# Side-chain changes in a minibinder against polyamine aminopropyltransferase 1

The target was the PABS domain of polyamine aminopropyltransferase 1 from Ralstonia nicotianae.

Target sequence: AGMVGAALLAGFAASDRLTHWSERALFGDEIIHAISSPYQRLVVTRWKDDLRLYINGNLQFSSRDEYRYHEALVLPALESVRGARRVLVLGGGDGLALRQILKYPQVEHVTLVDLDPRMTSLFSHAEALVALNQHAFSDPRVTVVNADAGQWLQTAADMFDVAIVDFPDPSNFSIGKLYSVPFYRLLSRHVADTGLVVIQATSPYFAPRSYWCVDATLKEAGYRTWPYHALVPSFGEWGFILAAP

Starting binder sequence: LRIDRARLVIIWLFNDDGSPAMLIIAFYDRIFRIIPREDGRFVVKGNDGTRRVFDTEEEAIAYVDQEIDRLEAER

A model of the two together, with the target as the first chain:
């Protein structure tokens, strides 16, 4: 029993080192954080002043141009609802959307719902990452909830003036449910009549069918939509949808 | 207007018919909104309180471009 238990622990340790080694070979840059959570593999690399986050091997941001993405995600809604006091963020566990929202002094409360507590913990504590999000998770206006967004919305009583939906691209059934008519109808019940929603919707250039499917899905759920895009050099032209329930 | 300029973010929003709904231009902490009016003119609103009206979208964009050149020179 003890020999088998020790062998299992040694196997886990060796597996982590082998994973780390293989990721170094794949990424090329210095890995400064590497975490496997029950939900995803998080890898942060650094080259000079360029910090990059990869989730399951897919680039999520480069610190050199992520401000373009996060400004595009946040500015249309917050500039259009200038009296927004309560803001919801679904996803965005790196705190970079929070950083942009918190620049609006009239915002009194932001609720961020992200599935993976290891993501929000990493971006709350790791020095370079905390600096990148400008200590967003330490702002007293911020409440972090680690939960499934759909499940949380079913039981939440809160109402919001703006909701920022920053989910990963739909690559599997579980994420695909978060881009559905039922989900958008559920979300609309938490957004004020004069409020706005923003959806990260992939690239209209590289994935036009997916992008316009999200737009059509929002309209089916009863939203009026304003499609938009912005150039993010690390990804190309990236697409968003501003929506009014 | 140089789309590759550092810290410059350009966001084009569209109506259902494909017509422009709003153009947002951000340079560091300065934000300009270019909004079509019903009379066919364009209003530029800055987050510094600036409000200007132009006959065409091209003129509104040129104004913002000049403001960004001034701001860049001051940095």
């Amino acid at each position: 029993a003890g020999m088998v238990g020790a062998a299992l622990l040694a196997g886990f340790a060796a597996s982590d080192r082998l994973t780390h080694w293989s990721e170094r070979a794949l990424f090329g840059d210095e890995i400064i954080h590497a975490i496997s959570s029950p939900y995803q593999r998080l890898v942060v690399t650094r080259w000079k002043d360029d910090l990059r986050l990869y989730i399951n091997g897919n680039l999520q941001f480069s610190s050199r141009d992520e401000y373009r993405y996060h400004e595009a995600l946040v500015l249309p809604a917050l500039e259009s609802v200038r009296g927004a006091r309560r803001v919801l963020v679904l996803g965005g566990g790196d705190g970079l959307a929070l950083r942009q929202i918190l620049k609006y002094p009239q915002v009194e409360h932001v609720t961020l719902v992200d599935l993976d507590p290891r993501m929000t913990s990493l971006f709350s504590h790791a020095e370079a990452l905390v600096a990148l999000n400008q200590h967003a998770f330490s702002d007293p206006r911020v409440t972090v909830v680690n939960a499934d967004a759909g499940q949380w919305l079913q039981t939440a009583a809160d109402m919001f003036d703006v909701a920022i939906v920053d989910f990963p691209d739909p690559s599997n059934f579980s994420i695909g449910k978060l881009y559905s008519v039922p989900f958008y109808r559920l979300l609309s019940r938490h957004v004020a009549d004069t409020g706005l929603v923003v959806i990260q919707a992939t690239s209209p250039y590289f994935a036009p069918r997916s992008y316009w499917c999200v737009d059509a899905t929002l309209k089916e759920a009863g939203y009026r939509t304003w499609p938009y895009h912005a150039l993010v050099p690390s990804f190309g032209e990236w697409g968003f949808i501003l929506a009014a329930p | 207007l140089r789309i590759d300029r550092a810290r410059l973010v350009i966001i084009w929003l569209f109506n259902d018919d494909g017509s422009p709904a709003m153009l947002i231009i951000a340079f560091y902490d300065r934000i300009f909104r270019i909004i079509p009016r019903e009379d066919g003119r364009f209003v530029v609103k800055g987050n510094d309180g600036t409000r200007r009206v132009f006959d065409t979208e091209e003129e509104a964009i040129a104004y913002v471009d000049q403001e960004i050149d001034r701001l860049e020179a001051e940095r």

All structures and binding effects described here were predicted by computation, and none was measured.

## W12Y and F14E

In the starting binder's first strand, Trp12 grazed target Pro227, Tyr228 and His229, while Phe14 shared a backbone hydrogen bond with target Pro227. Changing them to tyrosine and glutamate seemed to do nothing to predicted binding, and the starting design remained the running best.

Binder Tyr12 only brushed target Tyr228, and Glu14 brushed target Trp226 without keeping the backbone bond. Packing gained elsewhere, including binder Ile24 against target Leu75 and Glu79, may have offset the losses.

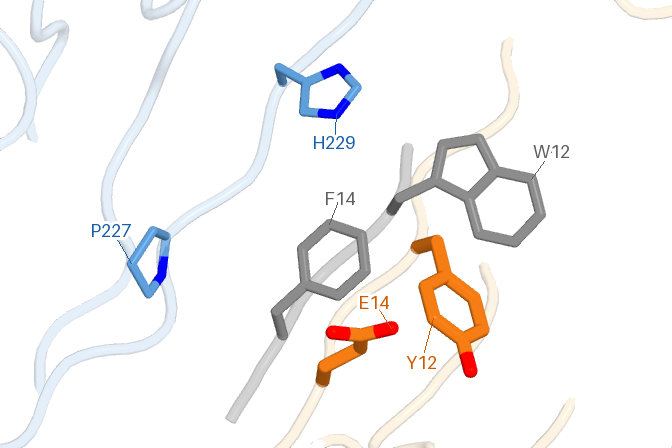
F14E and W12Y are shown near target Pro227 and His229, with old side chains gray, new ones orange and target residues blue. Only one of the repeated predictions is pictured each time, with dashes for its possible hydrogen bonds; some don't hold up in repeat predictions, and the text doesn't count them.

## W12Y and I24M

This design again replaced the loosely engaged binder Trp12, together with second-strand Ile24, which rested on target Pro76. The predicted effect on the interaction was favorable, and both changes were carried forward.

Binder Tyr12 lay against target His229 and formed a backbone hydrogen bond with it, while Met24 spanned target Leu75, Pro76 and Glu79. The longer, flexible methionine plausibly covered this helix better, although neither change was tested alone.

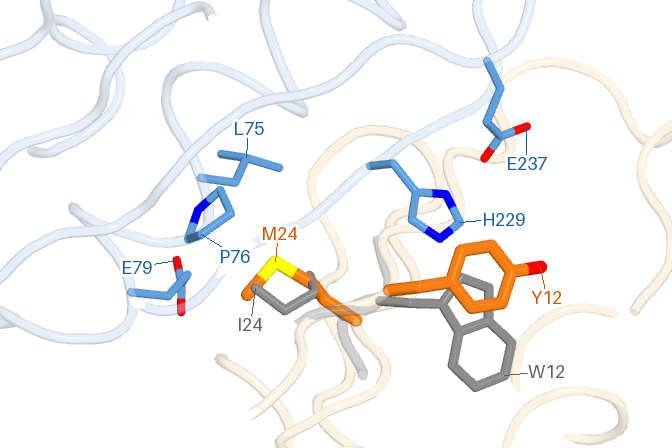
I24M and W12Y are shown with target Leu75, Pro76, Glu79 and His229.

## F14N and D16Q

Binder Phe14 bonded to the backbone of target Pro227, and Asp16, in the following loop, formed a salt bridge with target Lys219. In the F14N/D16Q variant, predicted recognition of the target was intact but no better, so neither change was kept.

Binder Asn14 preserved the backbone bond. Gln16 packed against target Lys219 and Arg224 and hydrogen-bonded to the target Thr225 backbone, perhaps compensating for the lost charge pair.

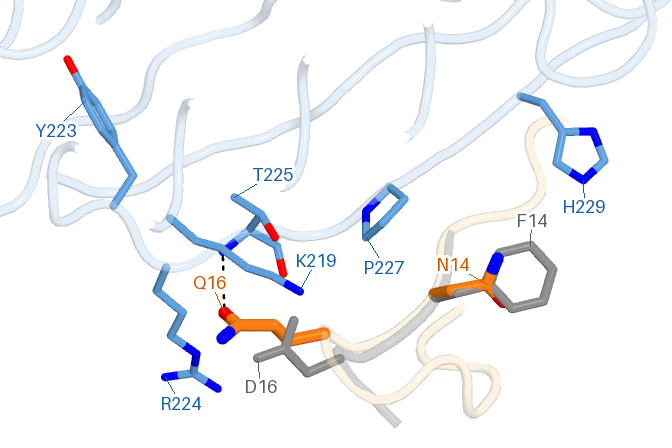
D16Q and F14N are shown with target Lys219, Arg224, Thr225 and Pro227.

## I31H

Ile31, in the binder's third strand, lay against target Leu75 and Glu79. The binder with I31H was expected to bind far less avidly than the running best, and Ile31 was retained.

His31 touched the same target residues and added a hydrogen bond to Glu79. That bond may not have repaid the cost of removing water from a polar ring and setting it where an aliphatic side chain had fitted.

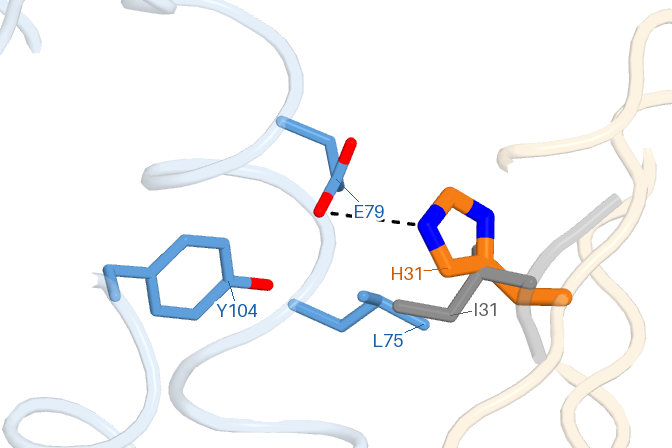
I31H is shown with target Leu75, Glu79 and Tyr104.

## Y12W and L13Y

Binder Tyr12 engaged target His229, and its strand neighbor Leu13 sat against target Pro76 and Tyr228. The Y12W/L13Y variant's predicted affinity sank below that of the running best, and the pair was dropped.

Binder Trp12 kept the His229 contacts, but Tyr13 only skimmed target Pro227 and Tyr228. Although binder Phe14 found new packing, it lost its backbone bond, as did Leu8, and the Asp16 salt bridge disappeared. A poorly accommodated Tyr13 may have shifted the strand, though Trp12 could have contributed.

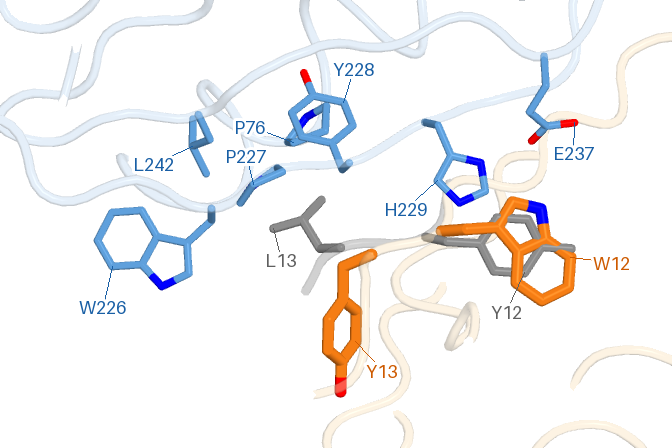
Y12W and L13Y are shown with target Pro76, Pro227, Tyr228 and His229.

## I11V and D16W

Ile11, in the binder's first strand, nestled among target Ala72, Pro76 and Tyr228, while binder Asp16 paired with target Lys219. Together, I11V and D16W seemed to hurt predicted binding severely and were discarded.

The shorter Val11 no longer reached target Pro76, and Trp16 made only glancing contact with target Lys219 and Thr225. Thinner hydrophobic packing, a bulky ring left with little to rest on, or both could account for the decline.

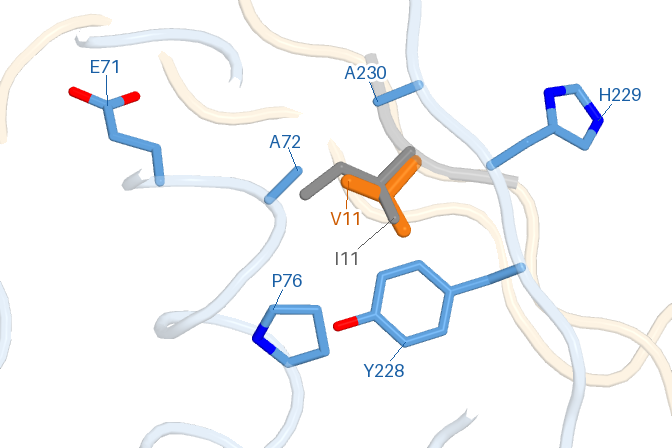
I11V is shown with target Ala72, Pro76 and Tyr228.

## Y12H and L13F

These changes replaced binder Tyr12, which contacted target His229, and binder Leu13, which contacted target Pro76 and Tyr228. The computed effect on the interaction was neutral, leaving the running best in place.

Binder His12 preserved the His229 contacts, and Phe13 added target Trp226 to leucine's partners. Losses elsewhere, including the binder Asp16 salt bridge and Leu8 backbone bond, may have canceled any benefit from the larger side chain.

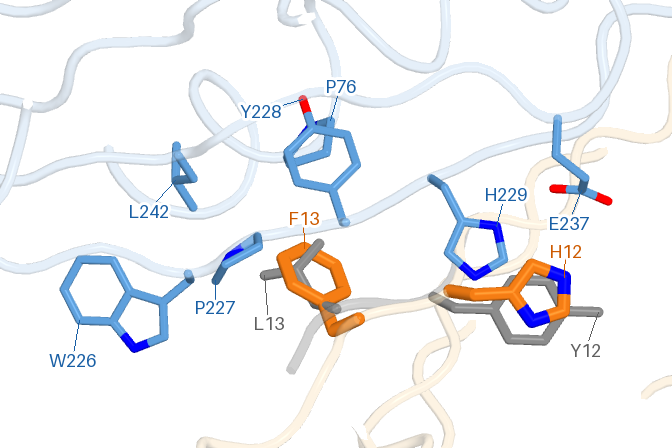
L13F and Y12H are shown with target Pro76, Trp226, Tyr228 and His229.

## I10Q

Binder Ile10, in the first strand, made only marginal contact with target His229, Ala230 and Leu231. In the I10Q variant, modeled recognition of the target was slightly poorer, and the change was not kept.

Gln10 was equally peripheral, so the contacts did not explain the difference. Isoleucine may simply have supported the strand better.

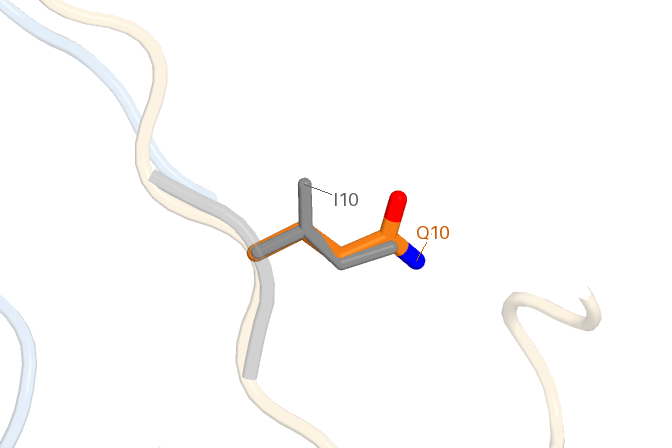
I10Q is shown with no target residue near enough to be drawn.

## Y12M and D16E

Binder Tyr12 lay along target His229, and binder Asp16 was salt-bridged to target Lys219. The binder with Y12M and D16E was expected to bind slightly less avidly than the running best, which was retained.

Met12 and Glu16 preserved those interactions, with Glu16 also packing against the lysine. Both side chains are flexible and may have cost more to hold in place, but their effects were not separated.

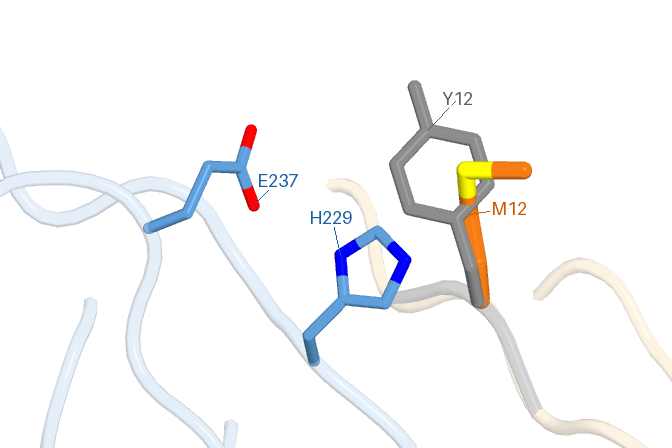
Y12M is shown with target His229 and Glu237.

## F14M

This change affected only binder Phe14, whose backbone bonded to that of target Pro227. The F14M variant's computed affinity fell below that of the running best, so phenylalanine stayed.

Met14 kept the bond and gained packing against target Pro227 and His229. These contacts offered no explanation, and a strict need for an aromatic ring seemed unlikely because asparagine had been tolerated here alongside D16Q.

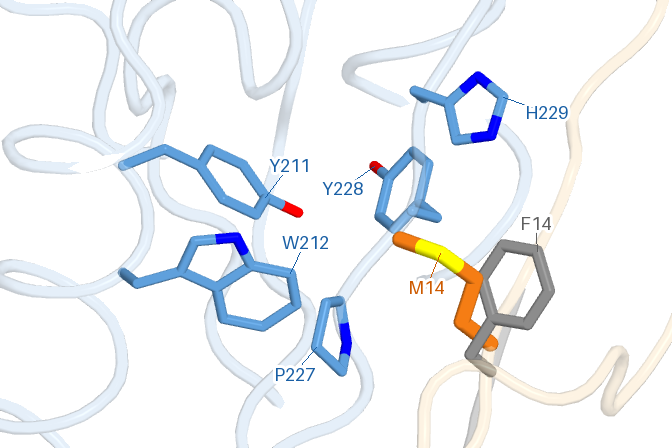
F14M is shown with target Tyr211, Trp212, Pro227 and His229.

## L13I

Binder Leu13, lying against target Pro76 and Tyr228, was exchanged for its isomer. The L13I change seemed to help predicted binding, and it joined W12Y and I24M in the running best.

Ile13 touched the same target residues, so new partners did not explain the gain. Unlike leucine, phenylalanine or tyrosine, isoleucine branches at the β-carbon, which may have steadied the strand while fitting this hydrophobic patch compactly.

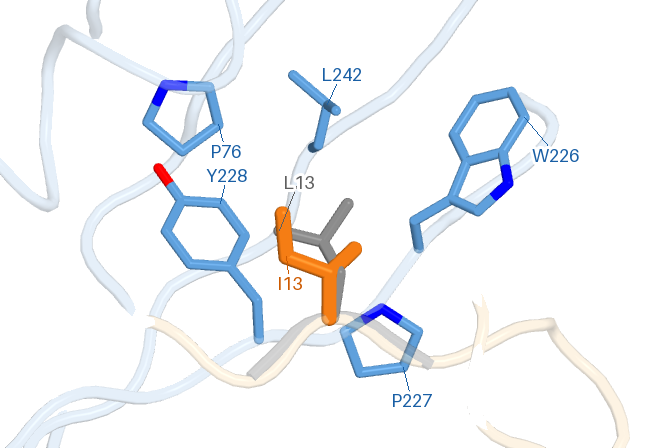
L13I is shown with target Pro76, Trp226, Tyr228 and Leu242.

## F14Y

In the new running best, binder Phe14 leaned on target His229 as well as bonding to the target Pro227 backbone. F14Y had no appreciable effect on the predicted interaction and was not adopted.

Tyr14 kept both contacts and added a hydrogen bond to target His229. Such a bond may gain little when it merely replaces bonds to water.

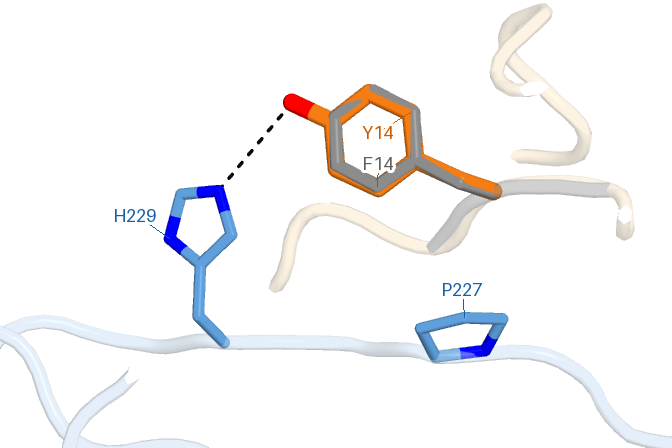
F14Y is shown with target Pro227 and His229.

## A6P and D16Q

Binder Ala6, in the loop before the first strand, grazed target Tyr67. Binder Asp16 paired with target Lys219 but also sat near the like charge of target Asp215. In the A6P/D16Q variant, predicted recognition was essentially unchanged, and the running best stood.

Pro6 lightly touched target Tyr67 and Arg68. Gln16 contacted target Lys219, Arg224 and Thr225, again bonding to the threonine backbone. Exchanging both an attraction and a repulsion for neutral contacts may have been an even trade.

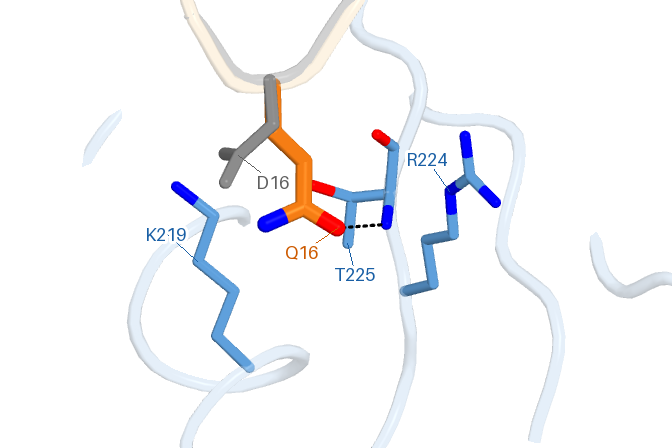
D16Q is shown with target Lys219, Arg224 and Thr225.

## A6P and R7G

Binder Ala6 brushed target Tyr67, against which binder Arg7 packed and made a backbone hydrogen bond. The arginine also formed a salt bridge with target Glu71 and lay near the like charge of target Lys103. The binder with A6P and R7G was expected to bind more avidly than the running best, and both changes were carried forward.

Binder Pro6 remained peripheral, and Gly7 kept only the backbone bond. Because A6P had brought no gain alongside D16Q, glycine may have mattered, by relieving repulsion or permitting a better loop conformation. R7G was not tested alone, however, and the two changes may have cooperated.

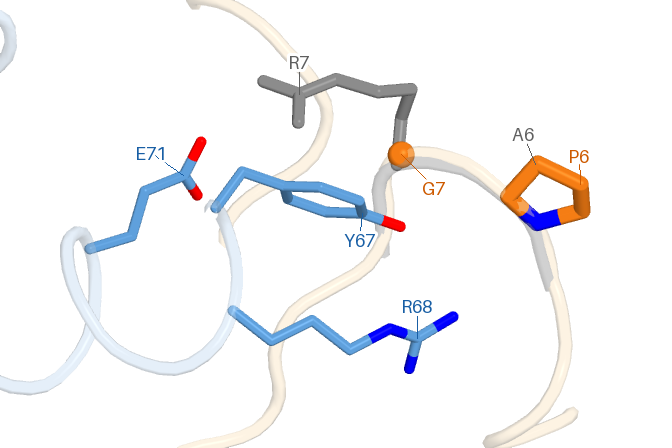
R7G and A6P are shown with target Tyr67, Arg68 and Glu71.

## Y12H and F14Y

Binder Tyr12 and Phe14 both rested on target His229. The Y12H/F14Y variant's predicted affinity stayed level with that of the running best, and neither change was kept.

Both new rings preserved the packing and backbone bonds. Tyr14 added a hydrogen bond to target His229, and binder Asp29 gained a salt bridge with target Lys103. These extra polar contacts apparently added little to the strand pairing.

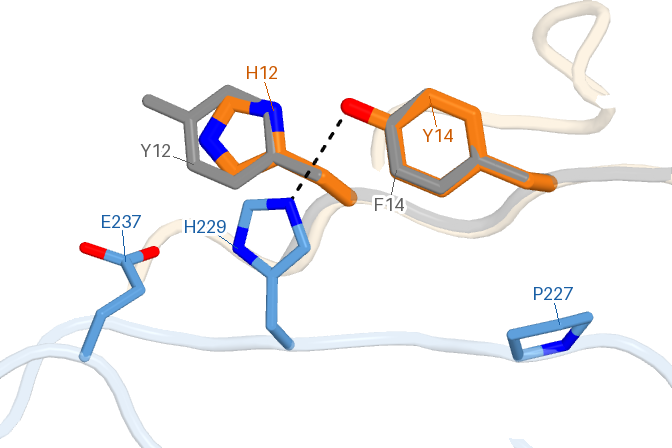
Y12H and F14Y are shown with target Pro227, His229 and Glu237.

## N15D

Binder Asn15, just beyond the first strand, skimmed target Trp226 and Pro227. The N15D change seemed to make no difference to modeled binding and was set aside.

Asp15 formed a salt bridge with target Arg224 and a hydrogen bond with target Trp226. Meanwhile, binder Asp16 lost its salt bridge and Phe14 its packing, suggesting that contacts were redistributed without net gain.

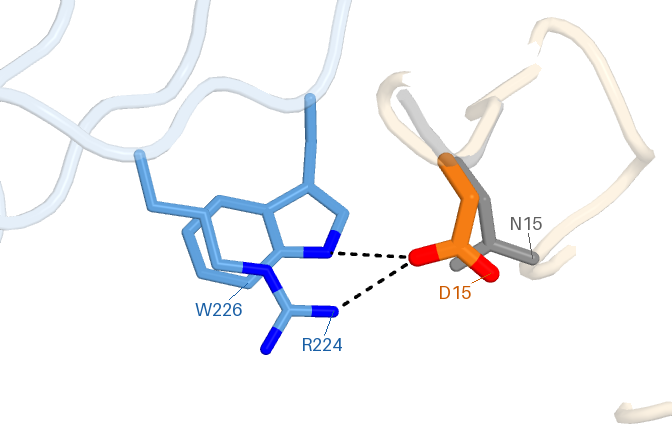
N15D is shown with target Arg224 and Trp226.

## Y12H and E57N

Binder Tyr12 contacted target His229, whereas Glu57, in the binder's helix, had no persistent target contact. The predicted effect of Y12H with E57N was neutral, and the running best was unchanged.

Binder His12 reproduced tyrosine's contacts and Asn57 stayed unengaged, probably leaving the important interactions undisturbed.

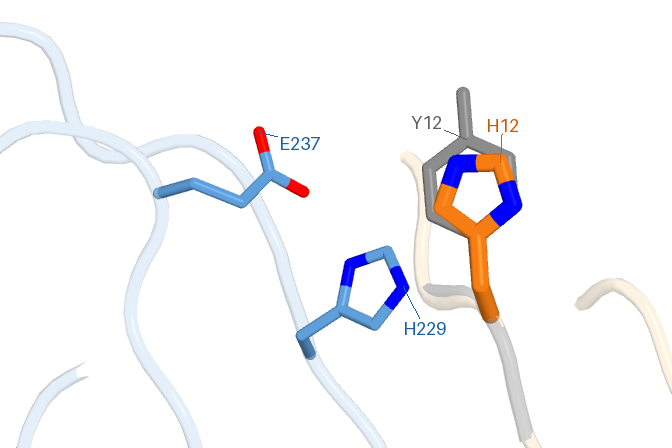
Y12H is shown with target His229 and Glu237.

## W12Y, I24M, L13I, A6P and R7G combined

The overall best design carried these changes. It was predicted to bind far better than the starting design, and its interface was modeled with confidence.

Final binder sequence: LRIDRPGLVIIYIFNDDGSPAMLMIAFYDRIFRIIPREDGRFVVKGNDGTRRVFDTEEEAIAYVDQEIDRLEAER

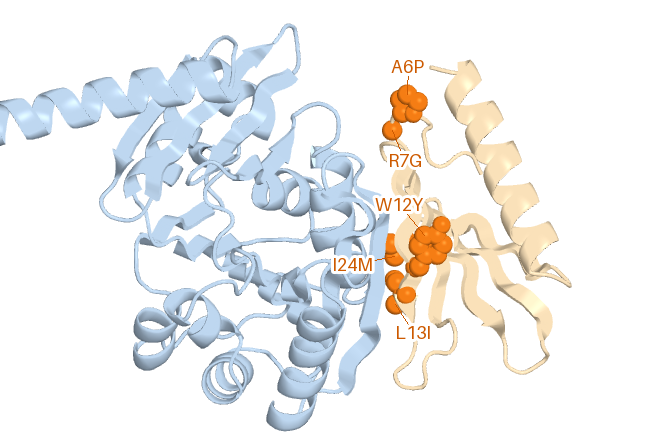
The whole final complex is shown with the target pale blue, the binder pale orange and side chains that differ from the start as orange spheres.

The predictions favored a binder that paired its first strand with the target's strand at Pro227 and His229 and covered the adjacent helical surface with aliphatic side chains. Binder Val9 met target Tyr67, Arg68 and Glu71, binder Ile11 and Ile13 met target Pro76 and Tyr228, and binder Met24 and Ile31 met target Leu75 and Glu79. Single changes gave the clearest support to isoleucine at positions 13 and 31.

Binder positions 12 and 14 supplied the backbone pairing and accepted tyrosine or histidine at 12 and phenylalanine or tyrosine at 14. The binder's N-terminal loop held target Tyr67 and Arg68 mainly through backbone bonds and fared best with Pro6 and Gly7 together, while position 16 accepted aspartate or glutamine.

The predictions disfavored binder His31 strongly, Met14 plainly and Gln10 slightly. Among paired changes, they disfavored I11V/D16W strongly, Y12W/L13Y plainly and Y12M/D16E slightly. Overall, they favored well-fitted hydrophobic side chains and preserved backbone pairing over additional side-chain hydrogen bonds or salt bridges.